User: My target is an archaeal DUF4258 domain-containing protein: MLIDKIKEQILLNNYIITFHAHRRMDERGISTEDLVNLILDGSIIEDYPDSRPCPSALIAGRAGWRYCHAVVALCENHLRIITVYWPEDGEWKDNMTRRMN

My starting design is a 94-residue minibinder: MTLREKLNEVGDITQEQGPPGTTLLEFVMELDEIIQIAERGKLNSALMLAKEILEDAEEYYENNKDEMSPILRALNEAIIEIAKELIEEIKAAQ

Co-folded model of the target and the binder:
Amino acid sequence: MLIDKIKEQILLNNYIITFHAHRRMDERGISTEDLVNLILDGSIIEDYPDSRPCPSALIAGRAGWRYCHAVVALCENHLRIITVYWPEDGEWKDNMTRRMN
Amino acid sequence: MTLREKLNEVGDITQEQGPPGTTLLEFVMELDEIIQIAERGKLNSALMLAKEILEDAEEYYENNKDEMSPILRALNEAIIEIAKELIEEIKAAQ
């Protein structure tokens, strides 16, 4: 899956935030603007090509000043934001290397 | 039948319900992603996410069950049970 296709859907405003993702964003104080910036500056750190109904990816990027993960599904006609969360230290350290130099 | 196979079956039936099943189908998709995260060994992350989905699916059921058709209630209950089984499988793998 190519990150540029995901970013294109974001720039076109062609995405849906799921019920679950909305609740997690609210709990974590992550705005829609934060989510957009997270994806536009982010990179794919894991691919899930066998996801149903659409292929999905884990994106690591920045929501404001903090690193954040978003799971997105790239469907034929739109992008779905499946969930957004703060990565747990120890499991994702290598997956955050883009920002840590 | 594996947990992923159960989830796929529930997902297919949920998709057949059309718009009334939209939120339930989203829960199915999220559980599918969590299973994949767990399969890649990210067990602490998968456990956190599975507990969040269980909470959301239970809350959705409690808030909407009186307005659901019998098939939608059964699908929501099945999703809750799959989330519980996933949590137990992740705990057993830790």
């Amino acid at each position: 899956m190519l990150i540029d296709k995901i970013k294109e859907q974001i720039l076109l405003n062609n995405y849906i935030i799921t019920f679950h993702a909305h609740r997690r964003m609210d709990e974590r104080g992550i705005s829609t603007e934060d989510l957009v910036n997270l994806i536009l500056d982010g990179s794919i750190i894991e691919d899930y090509p066998d996801s149903r109904p659409c292929p999905s990816a884990l994106i690591a990027g920045r929501a404001g000043w903090r690193y954040c993960h978003a799971v997105v599904a790239l469907c034929e006609n739109h992008l779905r934001i499946i969930t957004v969360y703060w990565p747990e230290d120890g499991e994702w350290k290598d997956n955050m290397t883009r920002r840590m130099n | 039948m594996t947990l992923r196979e159960k989830l796929n079956e529930v997902g297919d039936i949920t998709q057949e319900q059309g718009p009334p099943g939209t939120t339930l189908l989203e829960f199915v998709m999220e559980l599918d992603e969590i299973i994949q995260i767990a399969e890649r060994g990210k067990l602490n992350s998968a456990l956190m996410l599975a507990k969040e989905i269980l909470e959301d699916a239970e809350e959705y059921y409690e808030n909407n069950k009186d307005e659901m058709s019998p098939i939608l209630r059964a699908l929501n209950e099945a999703i809750i049970e799959i989330a519980k089984e996933l949590i137990e499988e992740i705990k057993a793998a830790q």

How does it sit on the target?

Expert: Every structure and outcome here is a model's prediction, not an experimental measurement. The binder mainly uses helices 2 and 3. Helix 2 runs from target F19 across I82 and V71 to Y48. Helix 3 faces target R23, R24 and R28 with acidic side chains, covers Y85, and hydrogen-bonds to E91 and W92.

User: Does E26M with N44D hurt or help binding?

Expert: The pair is predicted to hurt badly. Binder E26 touches target T18, hydrogen-bonds to the F19 backbone and forms a salt bridge with R80, while binder N44 lies against target E91. The mutant cannot be placed reliably. Methionine cannot keep the bridge and aspartate may repel E91, so either could be responsible.

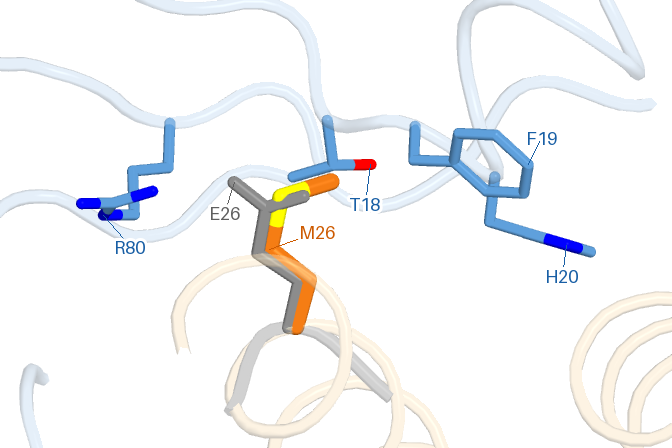
E26M overlaid on the earlier pose, with the old side chain gray, the new one orange, and target T18, F19, H20 and R80 blue. The close-ups each come from a single predicted structure, whose polar contacts are dashed; some don't hold up in repeat predictions, and the text doesn't count them.

User: Would D56E bind better or worse than the current lead?

Expert: Far worse, by prediction. Binder D56 hydrogen-bonds to target H20 and pairs with R23 and R24. No dependable pose emerges for the mutant, but glutamate keeps the charge, which suggests its extra length fits poorly.

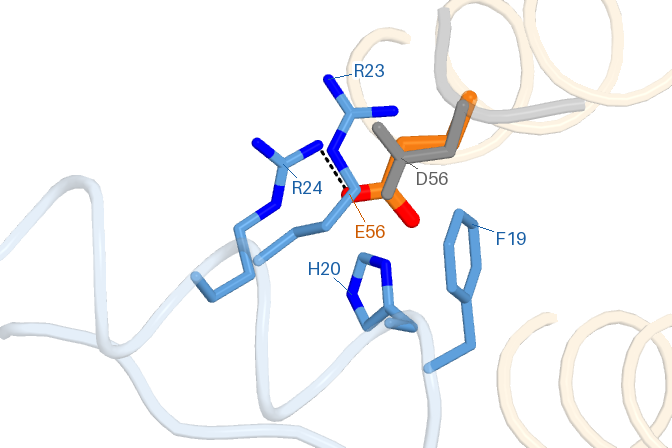
D56E beside target F19, H20, R23 and R24.

User: Is I37R worth synthesizing for tighter binding?

Expert: No, it is expected to bind worse. Binder I37, on helix 2, only grazes target Y48. The mutant's placement is uncertain, though a long, charged side chain may suit these aromatic surroundings poorly.

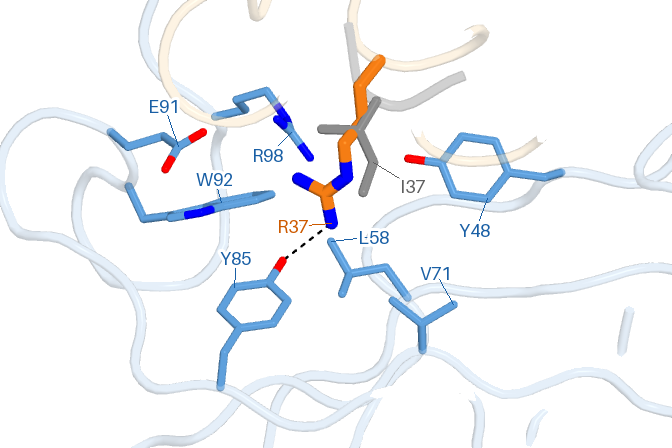
I37R among target Y48, L58, V71, Y85 and W92.

User: What do T23V and N44Y together mean for target engagement?

Expert: Essentially no change is predicted, so the start remains the current lead. Binder V23 rests on target F19, as the similarly shaped threonine does. Binder Y44 trades asparagine's contacts with target E91 for packing against E88.

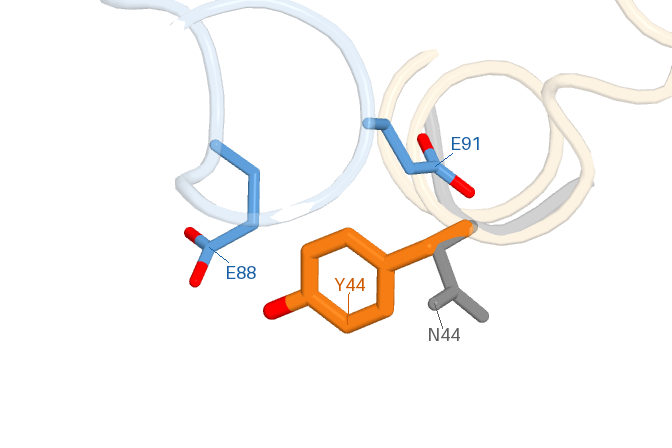
N44Y near target E88 and E91.

User: Rate D56L as positive, negative or null for affinity.

Expert: Negative, the prediction says. This mutant has no trustworthy pose, but leucine cannot supply aspartate's hydrogen bond to target H20 or its salt bridges to R23 and R24. Taken with D56E, this suggests that both charge and short reach matter.

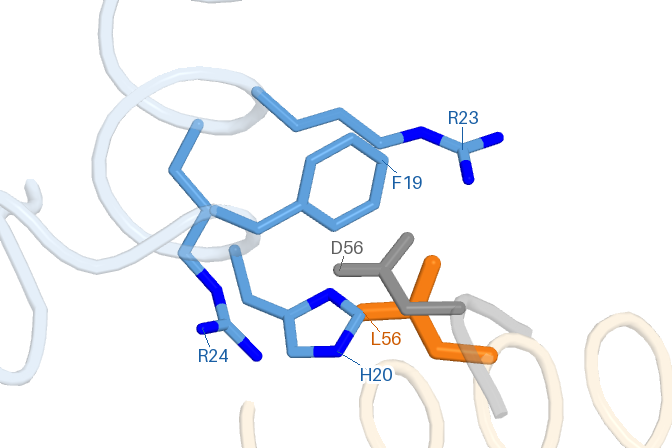
D56L beside target F19, H20, R23 and R24.

User: Does I37M with S45T hurt or help?

Expert: It helps greatly in the model, and this mutant becomes the current lead. Where binder I37 skims target Y48, the flexible M37 reaches target Y85. Binder T45, on helix 3, keeps serine's hydrogen bonds to target E91 and W92 and adds packing against Y85 and W92. Binder Y60 also gains contact with target F19. Better coverage of the aromatic rings may explain the gain, but neither change can be credited alone.

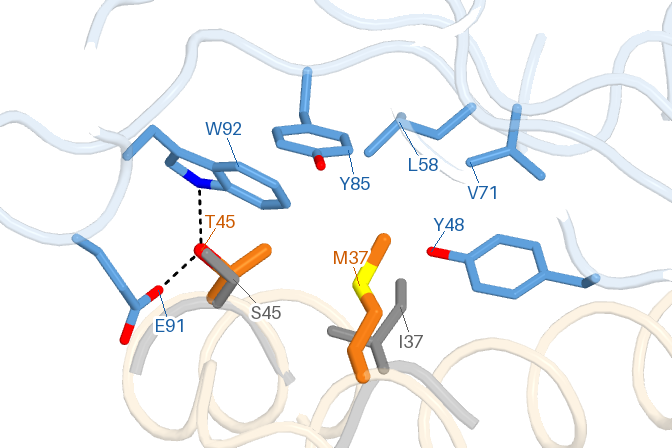
S45T and I37M with target Y48, L58, V71, Y85, E91 and W92.

User: Would E33R bind better or worse than this new lead?

Expert: Much worse, as modelled. Binder E33, midway along helix 2, lies against target Y48 and V71. Arginine keeps both, touches target I82 and hydrogen-bonds to S56, so the contacts alone do not explain the drop. Its bulk or positive charge may be costly on this partly nonpolar surface.

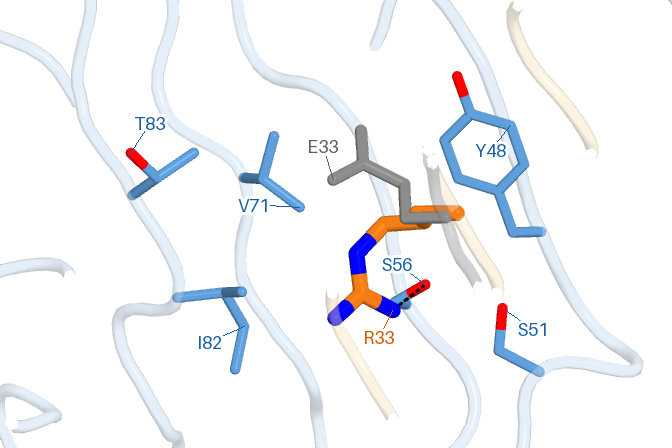
E33R among target Y48, S51, S56, V71 and I82.

User: Is Q36L with E52F worth making?

Expert: No, predicted binding is weaker. Binder L36 still touches target Y48 but lacks glutamine's hydrogen bond to S51. Binder F52 stays against target R24 but lacks glutamate's salt bridge to R28. Binder Y60 also leaves target F19. Either lost polar contact could matter.

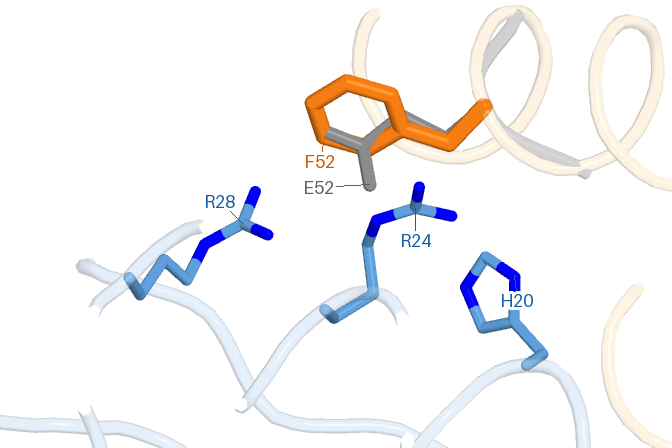
E52F near target H20, R24 and R28.

User: Predict the consequence of E30L for engagement.

Expert: Stronger engagement is expected, and E30L joins the current lead. On helix 2, binder E30 sits against target H20 and I82 without a salt bridge. Leucine keeps those contacts and adds target T83. It probably fills the spot without the cost of pulling a charge out of water.

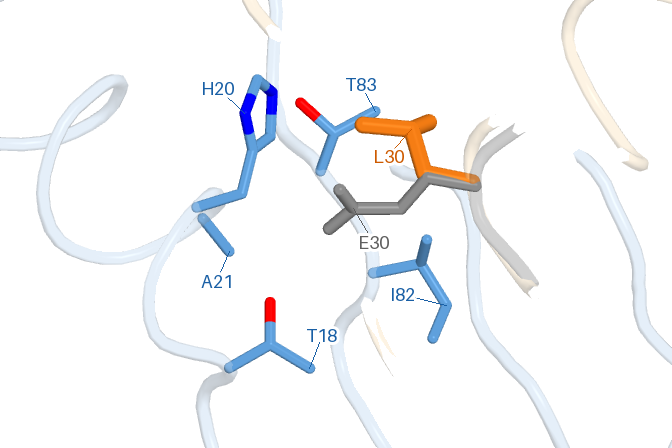
E30L among target T18, H20, I82 and T83.

User: How would you rate F27R for affinity?

Expert: Strongly negative, by prediction. Binder F27, on helix 2, rests against target F19, whereas arginine finds no stable partner. Among other shifts, binder T23 loses target F19 and binder E33 loses target V71. New contacts, such as binder M29 with target A73, apparently cannot replace the aromatic packing.

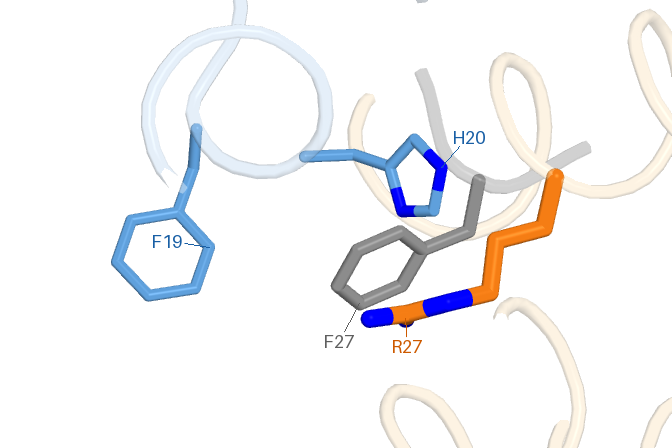
F27R beside target F19 and H20.

User: Does E26P hurt or help?

Expert: It is predicted to hurt severely. Proline keeps contact with target T18 and adds I82, but gives up the R80 salt bridge. Binder N8 also loses its packing against target R52, and binder Q36 its hydrogen bond to target S51. Besides removing the charge, proline may distort helix 2.

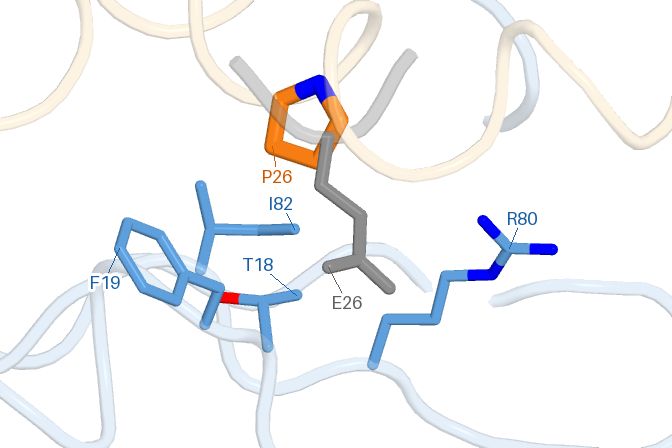
E26P with target T18, F19, R80 and I82.

User: Would K42R bind better or worse?

Expert: Neither: computed binding is about the same, so the current lead keeps K42. This binder loop lysine touches target E91 and W92 and hydrogen-bonds to the E91 backbone. Arginine retains that bond and the W92 contact. It gains a salt bridge to target E46 but presses close to the positive target R98, and these effects may cancel.

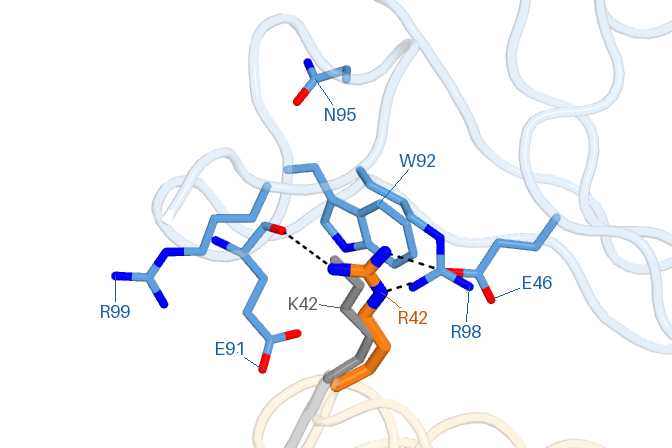
K42R near target E46, E91, W92 and R98.

User: Is F27L worth synthesizing?

Expert: No, it is expected to bind far worse. Leucine loses phenylalanine's contact with target F19 and merely brushes H20. Binder E55 gains a salt bridge to target R23, but binder N8 stops packing against target R52, and binder Q36 loses its bond to target S51. Hydrophobicity alone seems insufficient at position 27, where the ring's size and shape probably matter.

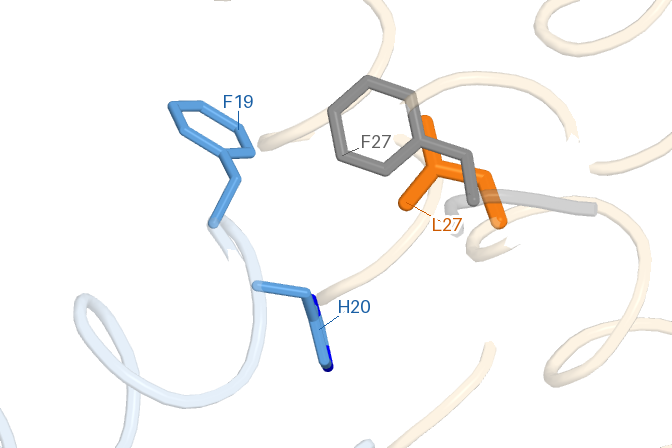
F27L beside target F19 and H20.

User: What does M48L do to engagement?

Expert: The model points to weaker engagement. Binder M48, on helix 3, lies against target Y85, while leucine only grazes target R28. The shorter, branched side chain probably cannot reach the ring.

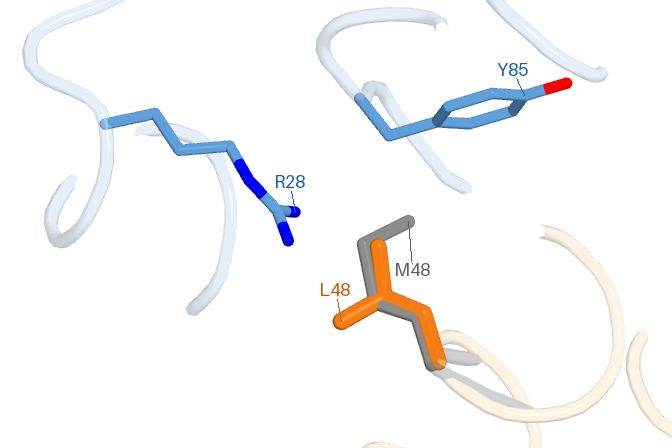
M48L with target R28 and Y85.

User: Is E26F positive, negative or null for affinity?

Expert: Negative, as computed. Phenylalanine contacts target P53, R80 and I82, but loses glutamate's T18 contact and R80 salt bridge. Binder T23 also leaves target F19, and binder M29 shifts from target P53 to S51 and S56. As with proline, new packing seems a poor substitute for the charge pair.

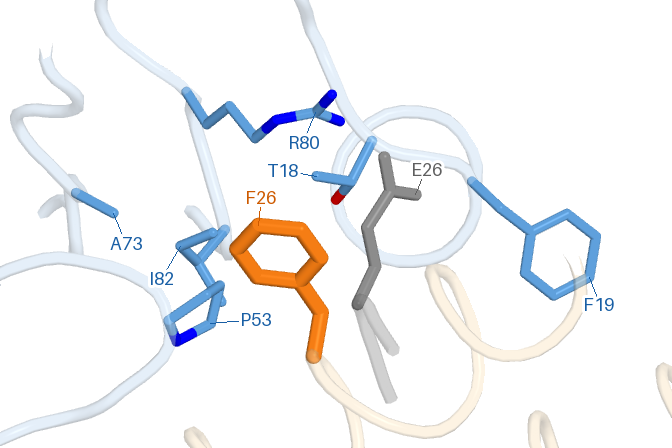
E26F among target T18, F19, P53, R80 and I82.

User: Does E33V hurt or help?

Expert: It is predicted to help, and it enters the current lead. Before the change, binder E33 touches target Y48 and V71 and hydrogen-bonds to S51 and S56. Valine keeps the packing without those bonds, and binder D32 now meets target S51. A compact nonpolar group plausibly suits this spot better than either glutamate or arginine, whose hydrogen bonds may not repay partly burying a charge.

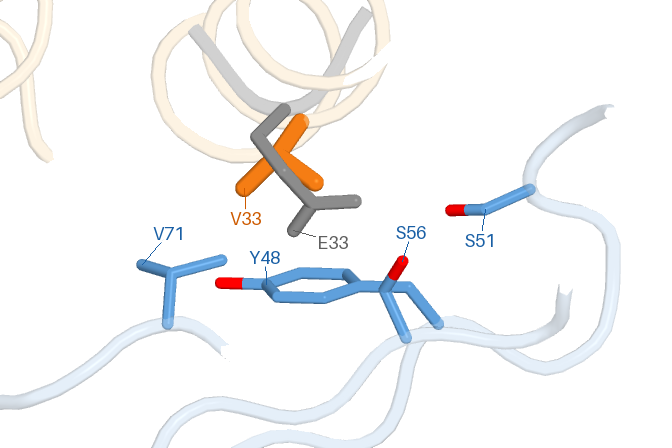
E33V among target Y48, S51, S56 and V71.

User: Which design is best overall?

Expert: The one carrying E30L, E33V, I37M and S45T. Its modelled interface is confident, and it is predicted to bind far better than the start.

Its sequence is: MTLREKLNEVGDITQEQGPPGTTLLEFVMLLDVIIQMAERGKLNTALMLAKEILEDAEEYYENNKDEMSPILRALNEAIIEIAKELIEEIKAAQ

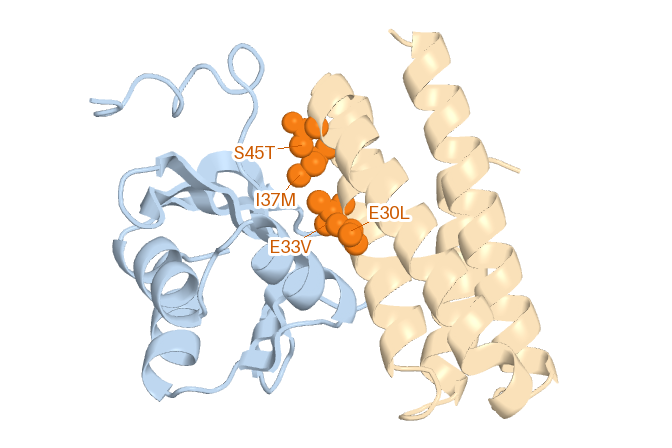
The final complex, with the target pale blue, the binder pale orange, and side chains that differ from the start as orange spheres.

User: What does this target want from a binder?

Expert: The predictions favor nonpolar side chains over the target's strands: binder L30 against target I82 and T83, binder V33 against target Y48 and V71, and binder M48 against target Y85. Binder M37 and T45, favored as a pair, also cover Y85, with T45 keeping hydrogen bonds to target E91 and W92. Binder position 27 does best with an aromatic ring against target F19.

Around that packing, they favor acids paired with target arginines: binder E26 with target R80, and the short binder D56 with target R23 and R24. Binder Q36 and E52 also look worth keeping, though they are only changed together.

They disfavor arginine at binder positions 27, 33 and 37, leucine at 27 and 48, and a longer acid at 56. Swapping an acid for a hydrophobic residue is favored at 30 and 33, where it has no salt bridge, but is best avoided where it pairs with a target arginine.